# Reading a Ferredoxin Surface, One Candidate at a Time

The surface we're looking at belongs to a 2Fe-2S ferredoxin from Alphaproteobacteria, a protein of the family that carries electrons on an iron-sulfur cluster. The binder, a 75-residue minibinder, covers a patch built from a helix and nearby loops, a mix of aromatic rings, acids and a few bases.

Target sequence: MVRLRGHHLLCLLTFVGEGYTPAFTGNFRLIAARLSNGEAIEIVEGPDDICVPMLDRPEAHCRNTDIRDRDAWALAAIGERLGIALKAGSILNLDGQRLDALRAAFAAGLIRAACHECEWSGFCTRIARDGFEGTLVQS

Starting binder: SDVFDRIFDEGFEEMMDALIAKLAEKGKDDPGLLDDFRRIMRHTRRRFRRHPDLYSEEDLRESLRQLHRMFMRMI

The two are predicted to dock like this:
Amino acid sequence: MVRLRGHHLLCLLTFVGEGYTPAFTGNFRLIAARLSNGEAIEIVEGPDDICVPMLDRPEAHCRNTDIRDRDAWALAAIGERLGIALKAGSILNLDGQRLDALRAAFAAGLIRAACHECEWSGFCTRIARDGFEGTLVQS
Amino acid sequence: SDVFDRIFDEGFEEMMDALIAKLAEKGKDDPGLLDDFRRIMRHTRRRFRRHPDLYSEEDLRESLRQLHRMFMRMI
Repeated sequence: MVRLRGHHLLCLLTFVGEGYTPAFTGNFRLIAARLSNGEAIEIVEGPDDICVPMLDRPEAHCRNTDIRDRDAWALAAIGERLGIALKAGSILNLDGQRLDALRAAFAAGLIRAACHECEWSGFCTRIARDGFEGTLVQS
Repeated sequence: SDVFDRIFDEGFEEMMDALIAKLAEKGKDDPGLLDDFRRIMRHTRRRFRRHPDLYSEEDLRESLRQLHRMFMRMI
């Protein structure tokens, strides 16, 4: 299973395979392929499979209350949109219908409370406005 | 670190100039795009400065090339 924290469920919707560092994008590209092949997601707290190339970052950053709040907000919004309860330990399967539903909600601004203050927020808005062209997670 | 700052500064100037030129060519005015670019570049500089042992000059150059491609597509 791909292990993902709550706000990374939003990031996967707009990931185009570039940005940040080569190690990060290389890892995320592999994760995107696994998700596109239908691999299930396990919801986790703290560092997840996307974070692996960033393990040199302080653990305190990953335990920051603001980041945990963003994870909780993302899980609540996504869970409400999908009609399921999501928390740490939940298993999520992102099929094409769920992926399309989340992308539509993302473009409408309905699930993006967790994106506030993210340096990429404006870029992700542009990806959504352009119809998610070039995004790597596909069903 | 002085090399990273030079690579970063030259890349920023080149990419900013390219974005402005393409916006002008398309007859567009998008100050929000330029603000998004500045914000991401500021965070990029901080990341490479904080972790000099983890990143090579080639890593920085590749990150800047990725950012260039990303933002040029937005125009």

On the target, W120 and F123 offer aromatic surface, with E119 and R126 close by. A loop running through E18, G19, Y20 and T21 forms a second region, and D56 lies in a third. The binder meets them mainly with helix 2 and helix 3. Its D30 and D36 form salt bridges with target R126, I40 and L67 pack on W120, and S63 hydrogen-bonds to the backbone of Y20.

Every structure here is computed, and every change in binding is a model's forecast, not a measurement. The starting design is our first incumbent, and each candidate is compared with the incumbent of its moment.

## Candidate 1: R47L/Q66H

On this prediction, R47L/Q66H would make binding much weaker, so the incumbent stays. In helix 2, R47 packs on target Y20. In helix 3, Q66 packs on E18 and hydrogen-bonds to T25 and the backbone of G19. The model finds no dependable placement for the variant, so its new contacts can't be read. Losing Q66's hydrogen bonds may contribute, but the two mutations aren't separated.

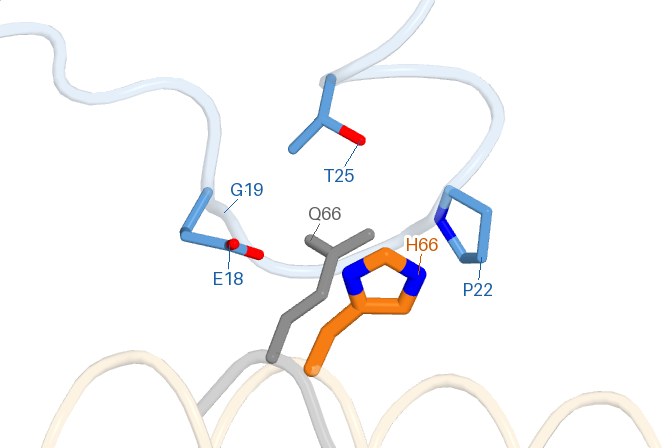
Q66H beside target residues E18, G19, P22 and T25, with the old side chain gray, the new one orange and the target blue. These views use one predicted model apiece and draw its polar contacts as dashes; the discussion ignores those that don't recur across predictions.

## Candidate 2: R47I/Q66R

The R47I/Q66R variant of the binder is predicted to gain affinity, and it becomes the incumbent, carrying both mutations. I47 packs on Y20 and also reaches M54. R66 gives up the hydrogen bonds of Q66 but forms a salt bridge with E18, despite sitting near the like charge of target R29. Elsewhere, H51 loses its hydrogen bond to D56 and R69 its salt bridge with E18. A plausible reading is that a greasy side chain suits Y20 and M54 while a positive one suits E18.

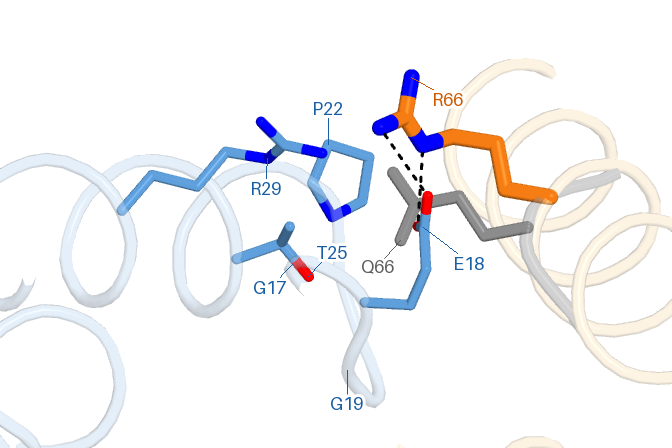
Q66R beside target residues E18, G19, T25 and R29.

## Candidate 3: L54W/S63L

Predicted affinity after L54W/S63L stands far below that of the incumbent, which is kept. L54, in the loop before helix 3, packs on target R57, and S63, in helix 3, hydrogen-bonds to the backbone of Y20. The variant has no reliable modelled pose. Leucine's side chain can't form a hydrogen bond, so the loss at 63 is one likely factor, though the tryptophan came along with it.

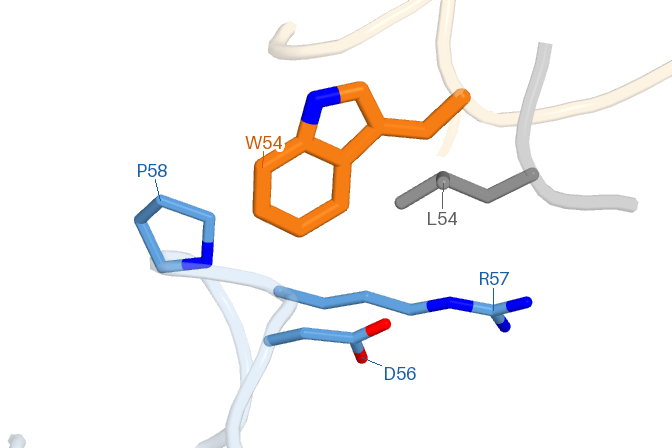
L54W beside target residues D56, R57 and P58.

## Candidate 4: I40Y/T44M/I47A

In the I40Y/T44M/I47A variant, the binder's predicted hold on the target is much weaker, and the incumbent remains. All three positions are in helix 2: I40 packs on W120, T44 on Y20, and I47 on Y20 and M54. Again the model can't place the variant with confidence. Alanine at 47 offers less nonpolar surface than isoleucine, which may hurt, but the trial can't single out any of the three.

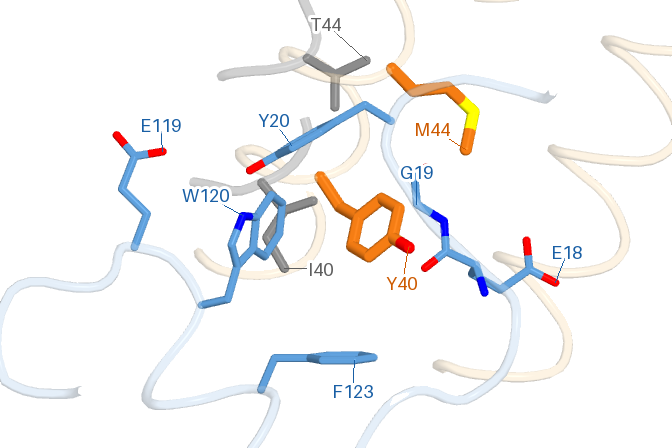
I40Y and T44M beside target residues Y20, E119, W120 and F123.

## Candidate 5: H43M/R50A

As a result of H43M/R50A, predicted affinity increases, and both mutations join the incumbent. In helix 2, M43 packs on Y20 and E119, just as H43 did. Further along, A50 hardly reaches E59, where R50 had packed, and T44 loses its packing on Y20. On paper that's a net loss of contact, so the contacts don't explain the gain.

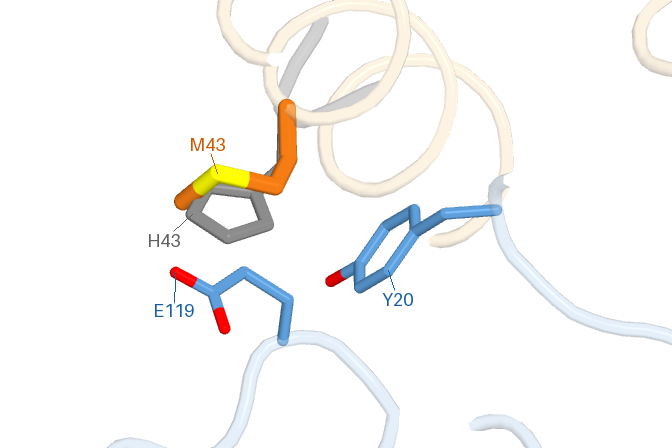
H43M beside target residues Y20 and E119.

## Candidate 6: L33F/I47F/F71L

For binding to the target, L33F/I47F/F71L is predicted to be severely harmful, and the incumbent holds its place. L33 and I47, in helix 2, pack on R126 and on Y20 with M54, respectively. F71, in helix 3, packs on F123. No trustworthy pose emerges for the variant. The larger ring at 47 may not fit where isoleucine does, but any of the three could be at fault.

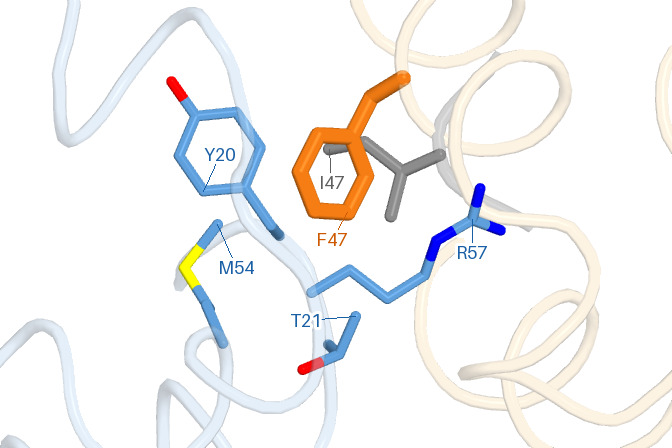
I47F beside target residues Y20, T21, M54 and R57.

## Candidate 7: D36F/T44A/D59Y

On this prediction, D36F/T44A/D59Y would make binding much weaker, so nothing is carried forward. D36, in helix 2, packs on G122 and pairs its negative charge with R126. T44 makes only slight contact with Y20, and D59, in helix 3, packs on P22. The variant's own pose is unreliable. Phenylalanine has no charge to offer R126, which probably counts against it, although the other two mutations may matter too.

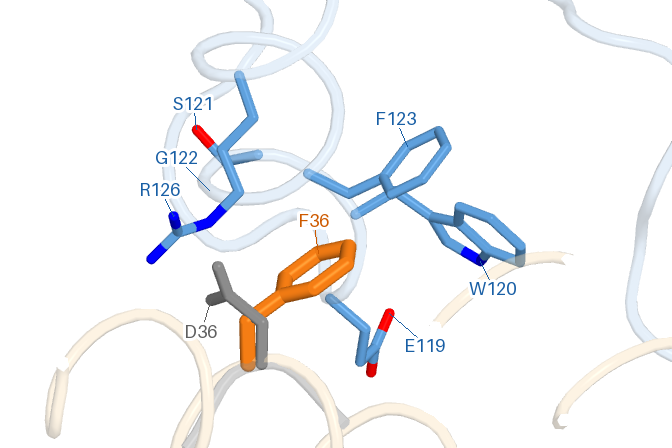
D36F laid onto the earlier design's pose, beside target residues G122, F123 and R126.

## Candidate 8: L19M/L54A/M74F

The L19M/L54A/M74F variant of the binder is predicted to gain affinity, and it becomes the incumbent with all three mutations. Position 19, in helix 1, has no lasting target contact before or after. A54 makes much less contact with R57 than L54 did. In helix 3, M74 packs on F123 and R126, while F74 packs on both and adds I127 and D130. I40 also picks up E119, and R73 hydrogen-bonds to the backbone of E133. The wider reach of the aromatic ring at 74 is a reasonable explanation, not an isolated one.

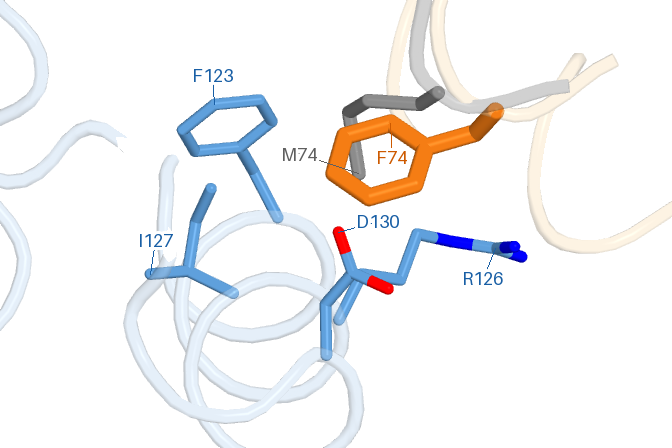
M74F beside target residues F123, R126, I127 and D130.

## Candidate 9: D30Q/A50H/M70V

Predicted affinity after D30Q/A50H/M70V stands below that of the incumbent, which stays. In the loop before helix 2, D30 has a salt bridge with R126, while Q30 scarcely touches it. H50, in helix 2, only grazes P58. In helix 3, M70 packs on V16, E18, W120 and F123, and the shorter V70 keeps only E18 and F123. H51 also loses R57, though the backbone of P31 gains a hydrogen bond to R126. The lost charge pair and smaller nonpolar contact both plausibly cost affinity.

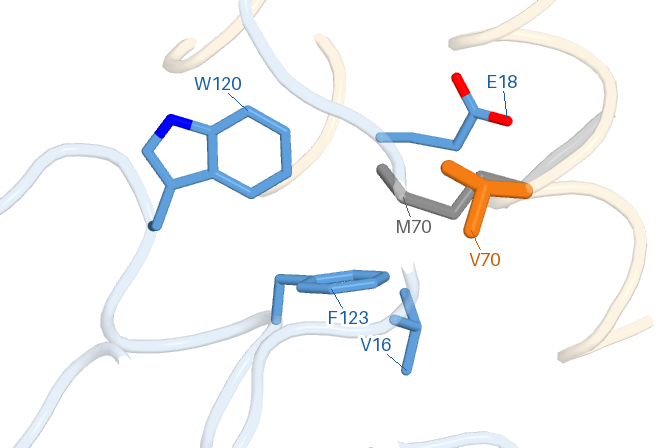
M70V beside target residues V16, E18, W120 and F123.

## Candidate 10: R49K/R61H

In the R49K/R61H variant, the binder's predicted hold on the target is about unchanged, and the incumbent is retained. R49 sits in helix 2 and R61 in helix 3, and neither has a steady target contact, before or after mutation. That probably explains the flat result.

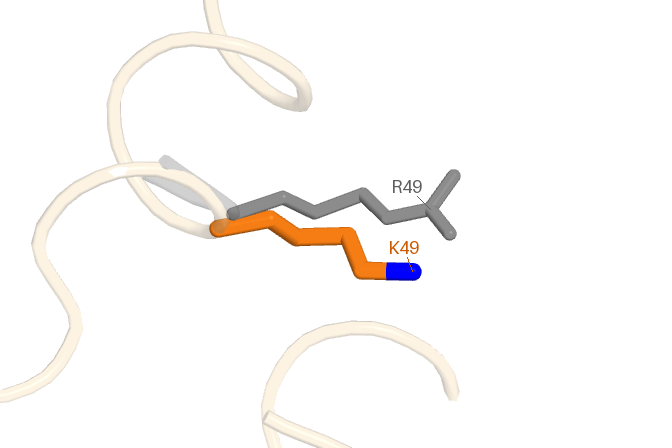
R49K, with no target residue close enough to be drawn.

## Candidate 11: D59Y/S63E/F74V

As a result of D59Y/S63E/F74V, predicted affinity decreases sharply, and the incumbent stands. All three positions are in helix 3. D59 packs on P22, S63 hydrogen-bonds to the backbone of Y20, and F74 packs on F123, R126, I127 and D130. The model gives no dependable pose. Valine is smaller than phenylalanine and has no ring, a likely handicap at 74, but the blame can't be divided.

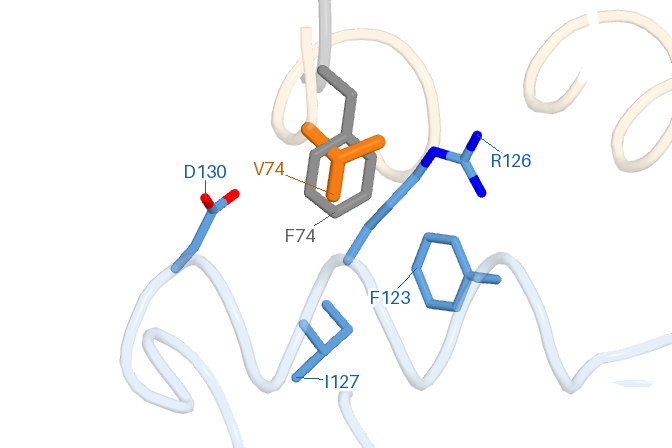
F74V beside target residues F123, R126, I127 and D130.

## Candidate 12: I40N/F48L

For binding to the target, I40N/F48L is predicted to be severely harmful, so the incumbent remains. Both residues are in helix 2: I40 packs on E119 and W120, F48 on T21. The variant can't be placed reliably. Polar asparagine is probably a poor partner for the W120 ring, though F48L may contribute.

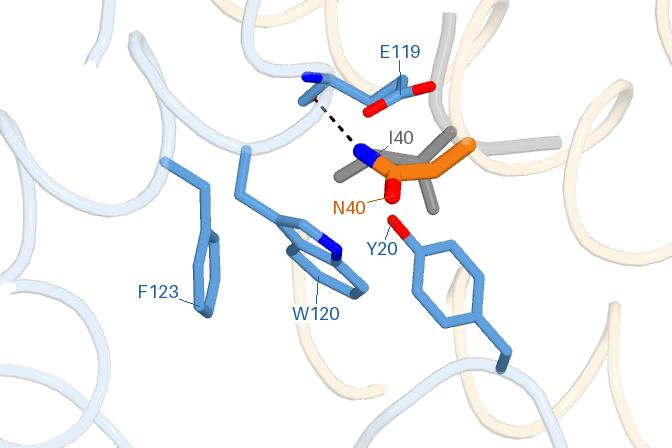
I40N beside target residues Y20, E119, W120 and F123.

## Candidate 13: S63L/M70N

On this prediction, S63L/M70N would make binding much weaker, and the incumbent is kept. This time there are contacts to read, both in helix 3. L63 loses the hydrogen bond to the backbone of Y20 and only brushes G19, Y20 and T21. N70 gains a hydrogen bond to E18 but no longer packs on V16 or W120. It seems the new polar contact doesn't repay what the two positions lose.

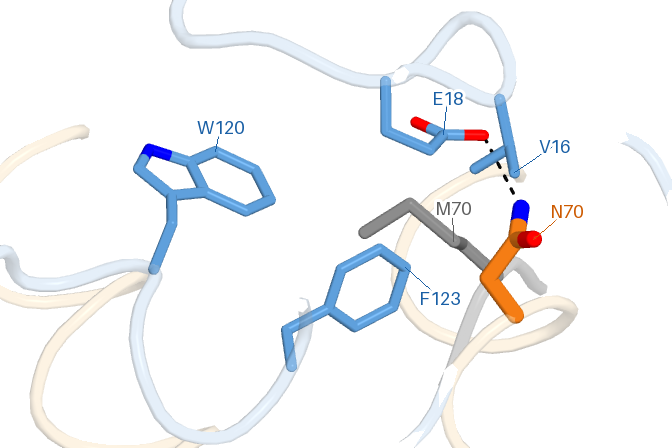
M70N beside target residues V16, E18, W120 and F123.

## Candidate 14: G32A/A54W

The G32A/A54W variant of the binder is predicted to lose affinity, so the incumbent stays. At the start of helix 2, position 32 makes only slight contact with R126 either way. In the loop, W54 packs on D56 and R57, where A54 had little contact. Meanwhile M43 loses its packing on E119. More contact at 54 comes with weaker predicted binding, and the contact changes don't clearly say why.

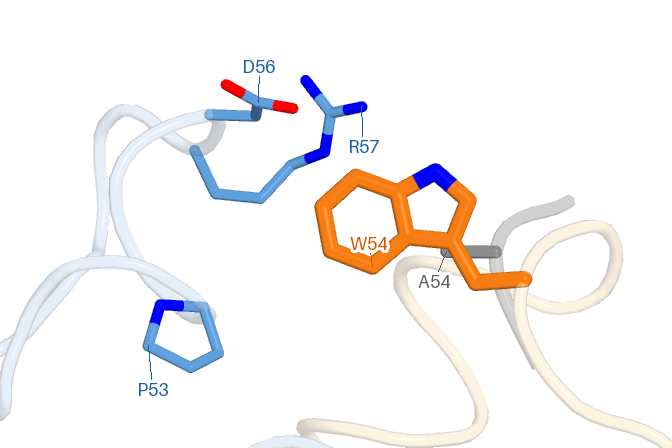
A54W beside target residues P53, D56 and R57.

## Candidate 15: R39K/I40Y/M43R

Predicted affinity after R39K/I40Y/M43R stands far below that of the incumbent, which is retained. The new helix 2 contacts look attractive. K39 still packs on E119, Y40 adds F123 and hydrogen bonds to the backbone of E119 and W120, and R43 adds a salt bridge with E119. But D36 loses both G122 and its salt bridge with R126, and S63 loses its hydrogen bond to the backbone of Y20. Those losses may outweigh the gains.

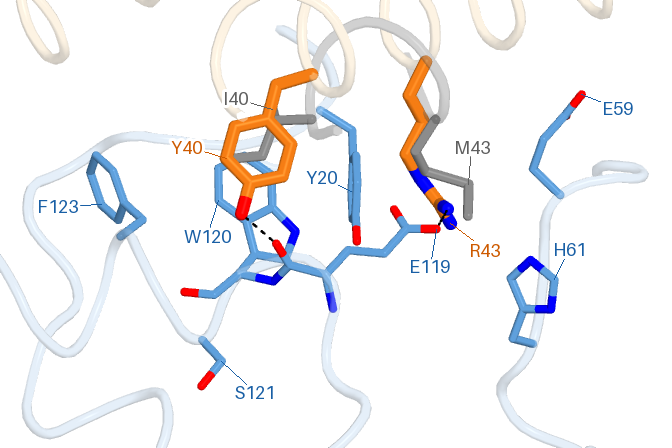
I40Y and M43R beside target residues Y20, E119, W120 and F123.

## Candidate 16: D36E/E62R

In the D36E/E62R variant, the binder's predicted hold on the target is weaker, and the incumbent remains. In helix 2, E36 keeps the negative charge, the packing on G122 and the salt bridge with R126. In helix 3, position 62 only skims P22 before and after. R39 loses its packing on E119, but the contacts offer no full explanation.

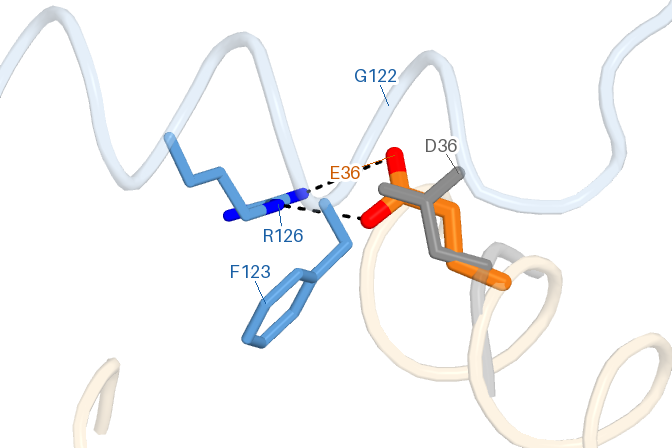
D36E beside target residues G122, F123 and R126.

## Candidate 17: D59E/F74V

As a result of D59E/F74V, predicted affinity decreases sharply, and the incumbent holds. In helix 3, E59 has little of D59's contact with P22. V74 still packs on F123 and R126 and its backbone hydrogen-bonds to R129, but I127 and D130 are lost. Y55 gains a hydrogen bond to T21 and packing on P22, and I47 reaches T21. Against that, D36 loses G122, M43 loses E119, and S63 loses its hydrogen bond. The smaller side chain at 74 is a likely contributor.

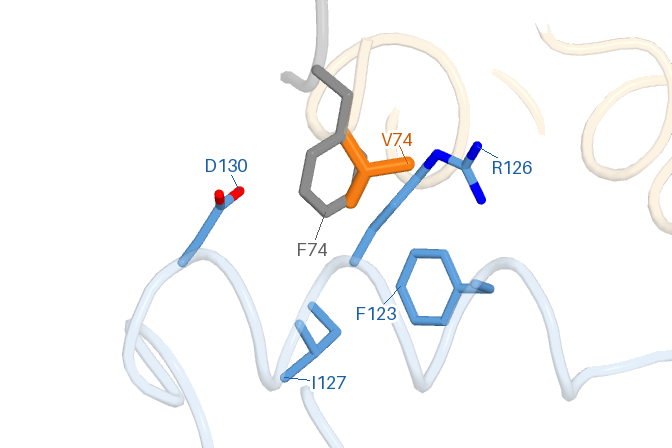
F74V beside target residues F123, R126, I127 and D130.

## Candidate 18: L33I/R46T/H51F

For binding to the target, L33I/R46T/H51F is predicted to be harmful, and the incumbent is unchanged. I33, in helix 2, packs on R126 as L33 did. R46, also in helix 2, has a salt bridge with E59, and T46 has no steady contact at all. In the following loop, F51 packs on D56, R57 and P58, where H51 packs on R57 alone. Uncharged threonine can't replace the salt bridge, which may outweigh the added packing.

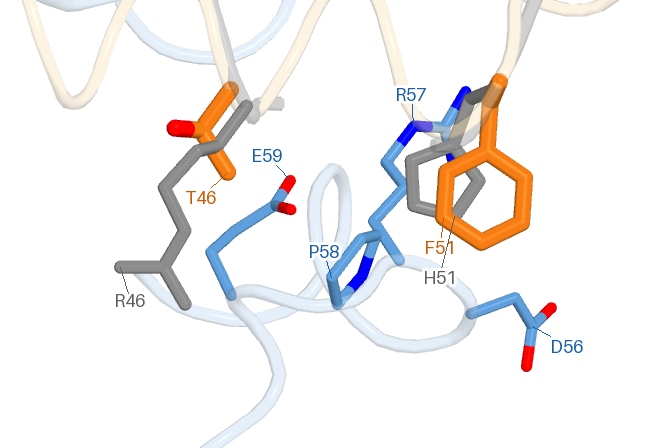
H51F and R46T beside target residues D56, R57, P58 and E59.

## The Overall Best

The best design is the incumbent from candidate 8. It carries R47I, Q66R, H43M, R50A, L19M, L54A and M74F, and its predicted binding is far stronger than that of the starting design.

Final binder: SDVFDRIFDEGFEEMMDAMIAKLAEKGKDDPGLLDDFRRIMRMTRRIFRAHPDAYSEEDLRESLRRLHRMFMRFI

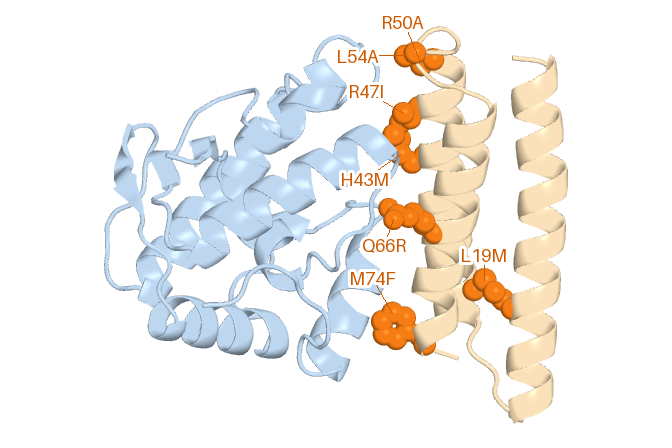
The whole final complex, target pale blue and binder pale orange, with the side chains that differ from the start as orange spheres.

## What This Surface Asks For

The predictions favor nonpolar side chains of particular shapes along the middle of the interface. At 40, isoleucine sits against W120, and candidates with tyrosine or asparagine there fare much worse. At 47, isoleucine meets Y20 and M54, while candidates with leucine, alanine or phenylalanine fall well behind. Methionine at 70 spans V16, E18, W120 and F123, and both shorter replacements came with losses. At 74, phenylalanine covers F123, R126, I127 and D130, and valine appears in two heavy losses.

Charge should match the target's. Arginine at 66 faces E18, aspartates at 30 and 36 face R126, and arginine at 46 faces E59. Position 36 seems to want aspartate itself, since even the glutamate candidate was weaker. At 63, a small side chain that can hydrogen-bond to the backbone of Y20 is favored, and every candidate with leucine or glutamate there did much worse. Aspartate at 59 is also best left alone.

What to avoid is trading these contacts for bulk or for new ones elsewhere. Tryptophan at 54 gained packing in a candidate that still lost affinity. Positions 49 and 61, away from the target, appear tolerant of the changes tried. Nearly all these mutations came in groups, so each lesson is a well-supported suspicion, not an isolated effect.